Client: Which surface of the target does this binder cover? The target is a nuclear transport factor 2 family protein from Gammaproteobacteria: MEELFKKYNAAWDALNPRAIADLYRLPCAISDSDGVNVFCDNLSLTKKLTKNCEDMASFGYLEAKFNILNQHSLDTDQVAVTIGWRIRTASQDIEFRALYICHQIEEKWYVYSANVYRGSFNNAYTTGD

The starting design is an 87-residue minibinder: NSSKSFSAAELAKILNDLKSMADIDPEEAIIGLVKLMEEVMEEISKLEEKLEKDPDNEEIEEEIEEYAELFVEVLQLLKEVIEEKEQ

Consultant: Mostly a face of beta strands. Binder helices 2 and 3 lie across the target's hydrophobic V36, V38, L74, L99 and I101, reaching its Y112, Y117 and R97. All structures and outcomes here are computed predictions, untested by experiment.

Client: With the start as our baseline, estimate whether E38I improves, impairs or maintains binding.

Consultant: It likely impairs predicted binding. Binder E38, on helix 2, hydrogen-bonds to target H103 and rests against target Y112. Isoleucine cannot make that bond, which may matter, but the variant's placement is too uncertain to interpret.

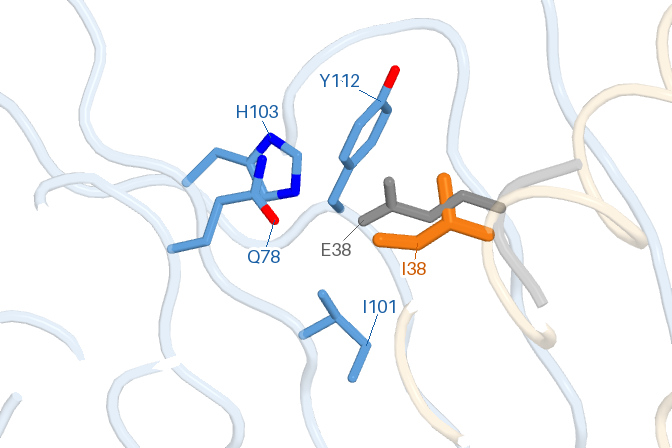
E38I near target H103 and Y112, with the old side chain gray, the new one orange and target residues blue. The close-ups each come from a single predicted structure, whose polar contacts are dashed; the description keeps to bonds found in a majority of the models.

Client: Can you tell me whether I44R/E83Q/E86D improves or worsens binding?

Consultant: It worsens it, by prediction. In the baseline, binder I44 meets target V38, binder E83 forms a salt bridge with target R97, and binder E86 grazes target N70. No reliable arrangement emerges for the variant. Charging a hydrophobic contact or neutralizing the bridge could each hurt.

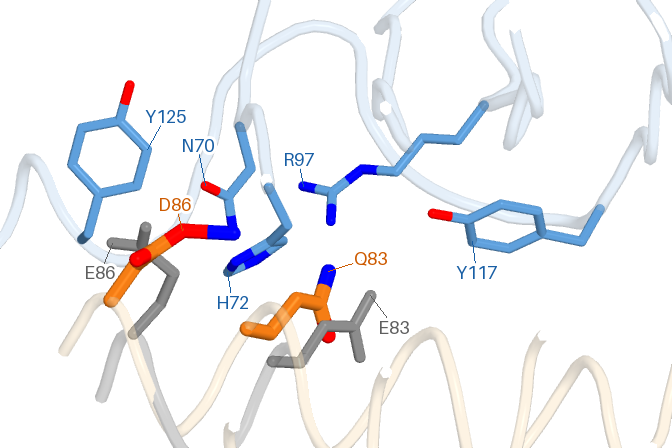
E86D and E83Q near target N70, R97 and Y117.

Client: If you tried I31K/E38I/K79I, what would you anticipate?

Consultant: A large predicted improvement, making this the baseline. Binder position 31, previously without a steady partner, now brushes target S73 and L74. Binder I38 keeps target Y112 but loses the histidine bond. On helix 3, binder I79 lies against target Y117 as the lysine did, perhaps suiting the ring better. Binder E83 also gains a hydrogen bond to that tyrosine, and binder I82 reaches target L99, while binder F71 leaves target N115. Since E38I alone fares worse, the benefit presumably depends on one or both companions.

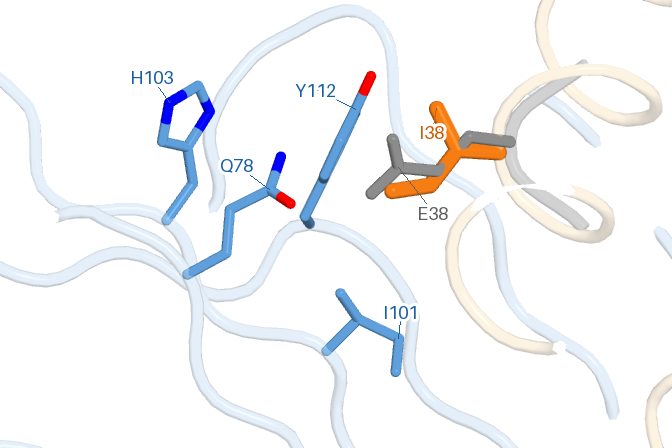
E38I among target Q78, I101, H103 and Y112.

Client: Would K31A/I44R/E86Q be a gain or a loss?

Consultant: A large predicted loss. Binder A31 still skims target L74. Binder R44 keeps target V38 and adds a bond to the backbone of target V36. Binder Q86 trades hydrogen bonds with target N70 and N123 for one to the backbone of target L69. Both variants containing I44R fare worse, so I suspect charge beside the valines, though that change is not isolated.

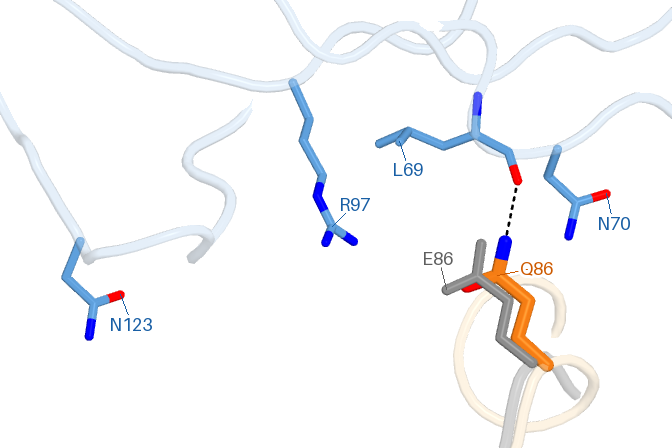
E86Q near target L69, N70 and N123.

Client: If we swap in A68K, does the binder hold on any differently?

Consultant: Yes, it is predicted to hold better, and becomes the baseline. On helix 3, binder A68 hardly reaches target V36. Lysine lies along that valine and hydrogen-bonds to its backbone, so its long hydrocarbon stem and terminal amine probably both help.

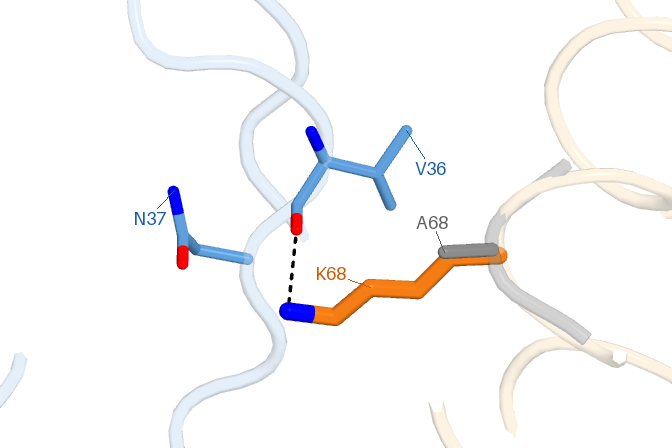
A68K beside target V36 and N37.

Client: Is S45A/E48Q/E49K predicted to be the better binder?

Consultant: Yes, predicted better, and all three helix 2 changes carry forward. Binder A45 settles against target P27, replacing serine's glancing contacts. Binder Q48 bonds to the backbone of target V38, where glutamate had no steady partner; an amide can donate a hydrogen bond, unlike a carboxylate. Binder M41 also reaches that valine, while binder position 49 still just grazes target C40. The credit cannot be divided.

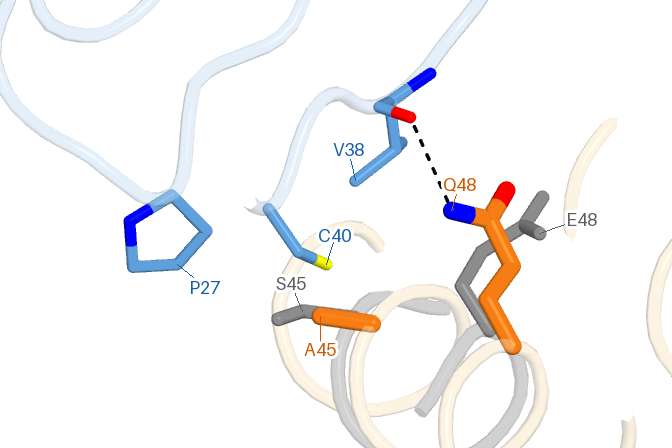
S45A and E48Q near target P27, V38 and C40.

Client: Estimate whether E86D alone improves, impairs or maintains binding.

Consultant: It likely maintains predicted binding, so the baseline stays. The shorter acid keeps contact with target N70 and adds a hydrogen bond to it, which may merely replace a bond to water.

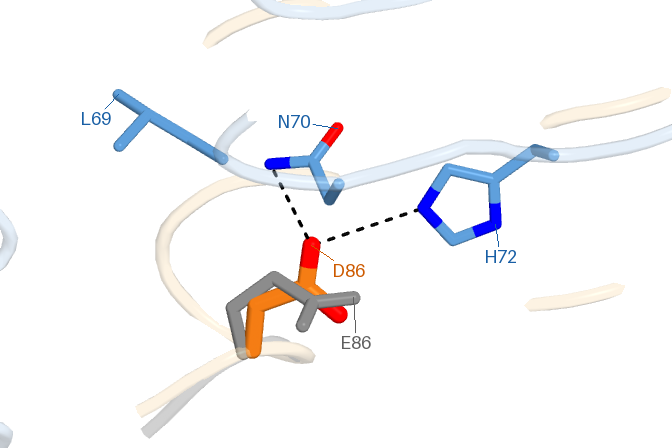
E86D near target L69, N70 and H72.

Client: Does F71Y improve or worsen binding?

Consultant: Neither; the prediction looks neutral. Either ring sits against target A29 and V36. Tyrosine adds hydrogen bonds to target S113 and N115, while binder K85 loses target H72. The cost of stripping water from the hydroxyl may cancel the new bonds.

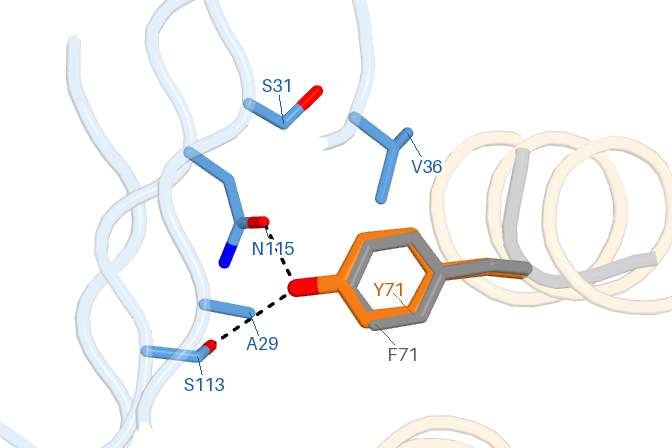
F71Y among target A29, V36, S113 and N115.

Client: What would you anticipate from A45L/K49E/E83L?

Consultant: A decline in predicted binding. Binder L45 extends from target P27 to target V38 and C40, while binder E49 loses touch with that cysteine. Binder L83 gives up the salt bridge to target R97 and both bonding and packing with target Y117. Binder E42 also loses its bond to target Y112. These polar losses plausibly outweigh the extra packing.

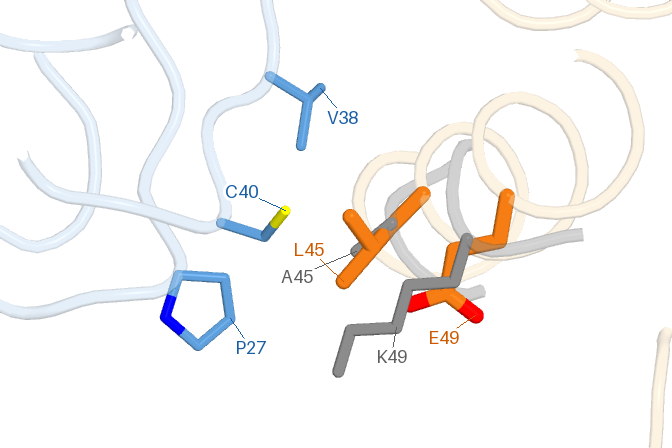
A45L and K49E near target P27, V38 and C40.

Client: Would E27T be a gain or a loss?

Consultant: Neither one, as modelled. Binder E27 hydrogen-bonds to target H72, whereas the shorter threonine finds no lasting partner. That bond appears dispensable.

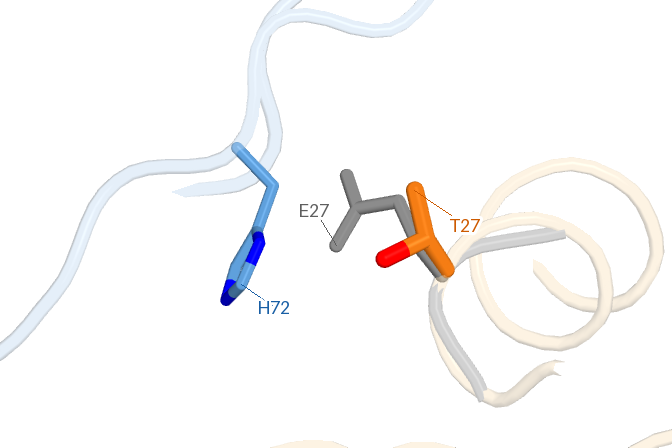
E27T with target H72.

Client: With S3G/E83D/E86N, does the binder hold on any differently?

Consultant: Not really; its expected hold is about the same. Binder position 3, in a loop, makes no steady contact either way, and binder N86 still meets target N70. Binder D83 loses target Y117 but keeps the bridge to target R97, suggesting that charge matters most there.

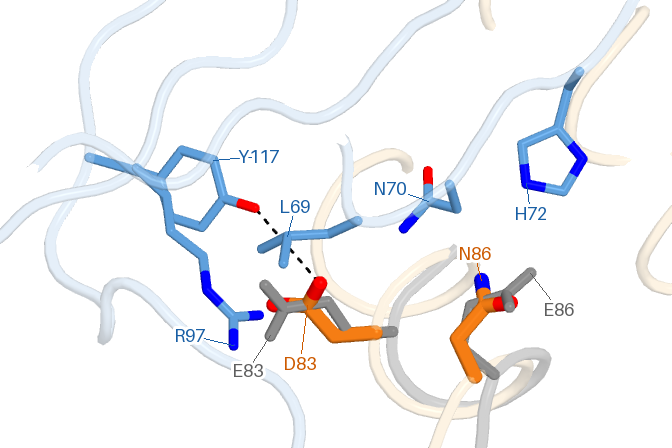
E83D and E86N near target N70, R97 and Y117.

Client: Is I38A/E42G/K68M predicted to be the better binder?

Consultant: No, predicted worse. Binder A38 still touches target Y112, but binder G42 loses the hydrogen bond to it, and glycine may loosen the helix. Binder M68 lies against target V36 without lysine's backbone bond. Contacts with target P27, A29 and I101 also drop away, leaving several possible causes.

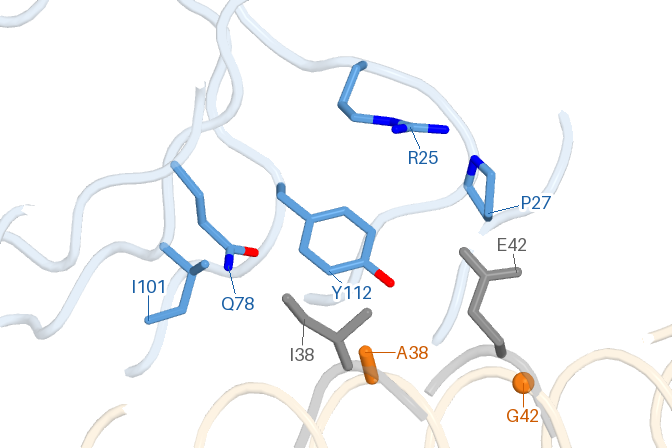
I38A and E42G near target P27, I101 and Y112.

Client: Estimate whether V34A/M37L/E42I improves, impairs or maintains binding.

Consultant: It likely improves predicted binding, and becomes the baseline. Binder A34 keeps target L74 but loses target I101. Binder L37 only skims target I101, S113 and N115, where methionine pressed against the isoleucine. Binder I42 exchanges the bond to target Y112 for a light touch. Although binder M41 gains target P27, binder I82 and K85 leave target H72. These mostly thinner contacts do not explain the gain.

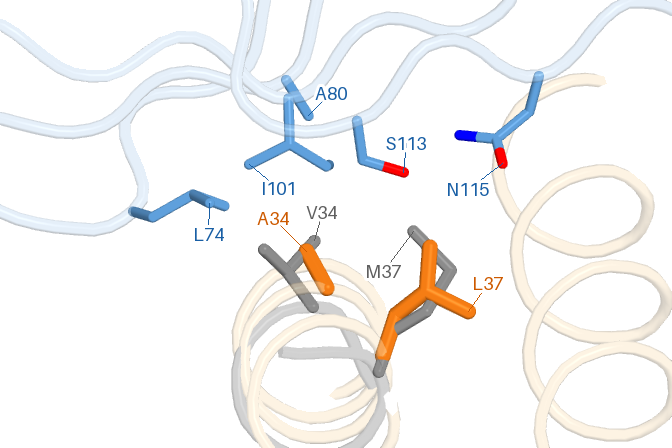
V34A and M37L near target L74, I101, S113 and N115.

Client: Can you tell me whether Q76A improves or worsens binding?

Consultant: Neither; it is predicted to be neutral. Neither side chain engages the target steadily from this helix 3 position. Binder L37 gains firmer contact with target I101, without evident benefit.

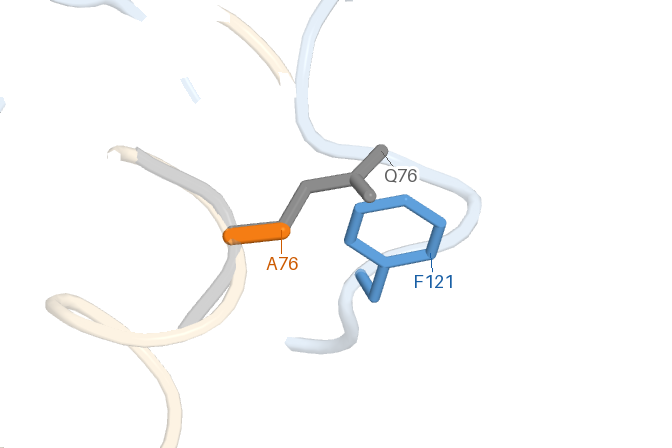
Q76A with target F121.

Client: If you tried I38E, what would you anticipate?

Consultant: Essentially no change in predicted binding, so isoleucine stays. The restored glutamate keeps target Y112 and trades contact with target I101 for a salt bridge to target R25. Elsewhere, contacts with target H72 return, while binder M41 loses target Y112 and binder A45 loses target P27. These shifts may balance; isoleucine seems unnecessary in this setting.

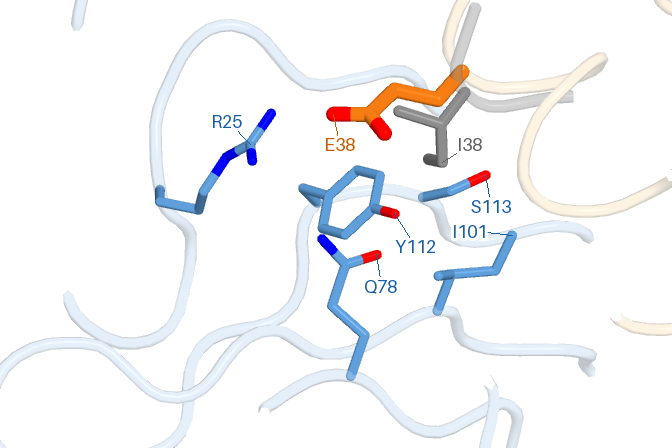
I38E near target R25, I101 and Y112.

Client: Would E86S be a gain or a loss?

Consultant: Neither one, by prediction. Serine replaces glutamate's packing against target N70 with a hydrogen bond. Together with the neutral results for aspartate and asparagine, this suggests a tolerant position at the end of helix 3.

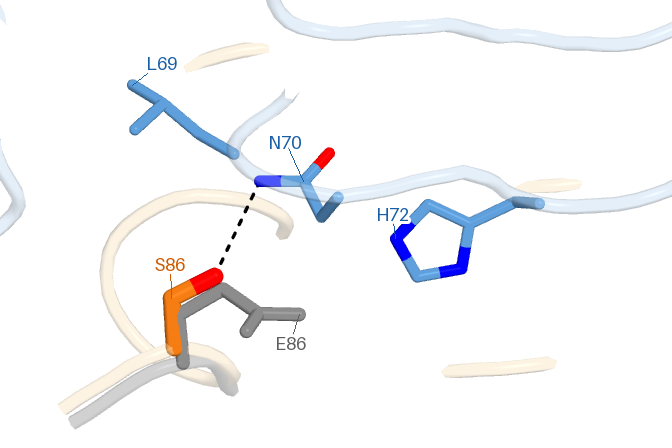
E86S near target L69, N70 and H72.

Client: Which design comes out best overall?

Consultant: The one carrying I31K/V34A/M37L/E38I/E42I/S45A/E48Q/E49K/A68K/K79I. It has a confidently modelled interface and is predicted to bind far better than the start: NSSKSFSAAELAKILNDLKSMADIDPEEAIKGLAKLLIEVMIEIAKLQKKLEKDPDNEEIEEEIEEYKELFVEVLQLLIEVIEEKEQ

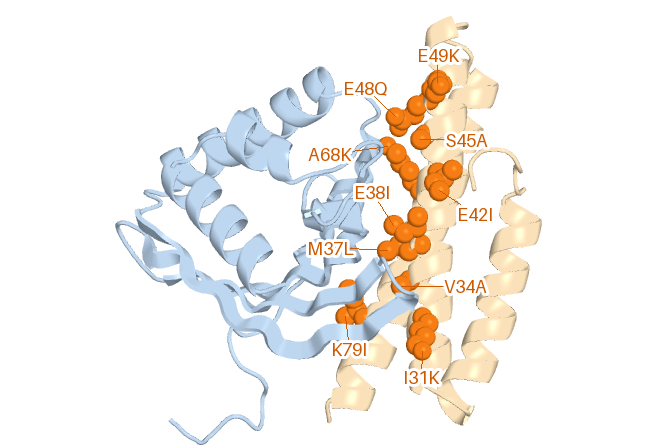
The final complex, with the target pale blue, the binder pale orange and side chains that differ from the start as orange spheres.

Client: What does this target want from a binder?

Consultant: The predictions favor a hydrophobic center with polar anchors. On binder helix 2, M41 spans target P27, C28, A29, V38 and Y112, supported by nonpolar binder I44 and A45. Alanine suffices at binder position 34, against target L74. On binder helix 3, F71 covers target A29 and V36, binder L78 and I82 cover target L99, and binder I79 meets target Y117.

For anchors, they favor long hydrogen-bond donors, binder K68 and Q48, reaching the backbone of target V36 and V38, though only the lysine's benefit is isolated. They also favor an acid at binder position 83, facing target R97. Binder positions 27, 76 and 86 look tolerant, and 38 takes isoleucine or glutamate in the final setting.

They caution against arginine at binder position 44, removing the charge at 83, and trimming 38 and 42 while dropping the donor at 68, all inferred from combined changes. An extra hydrogen bond alone, as at binder positions 71 or 86, need not improve predicted binding.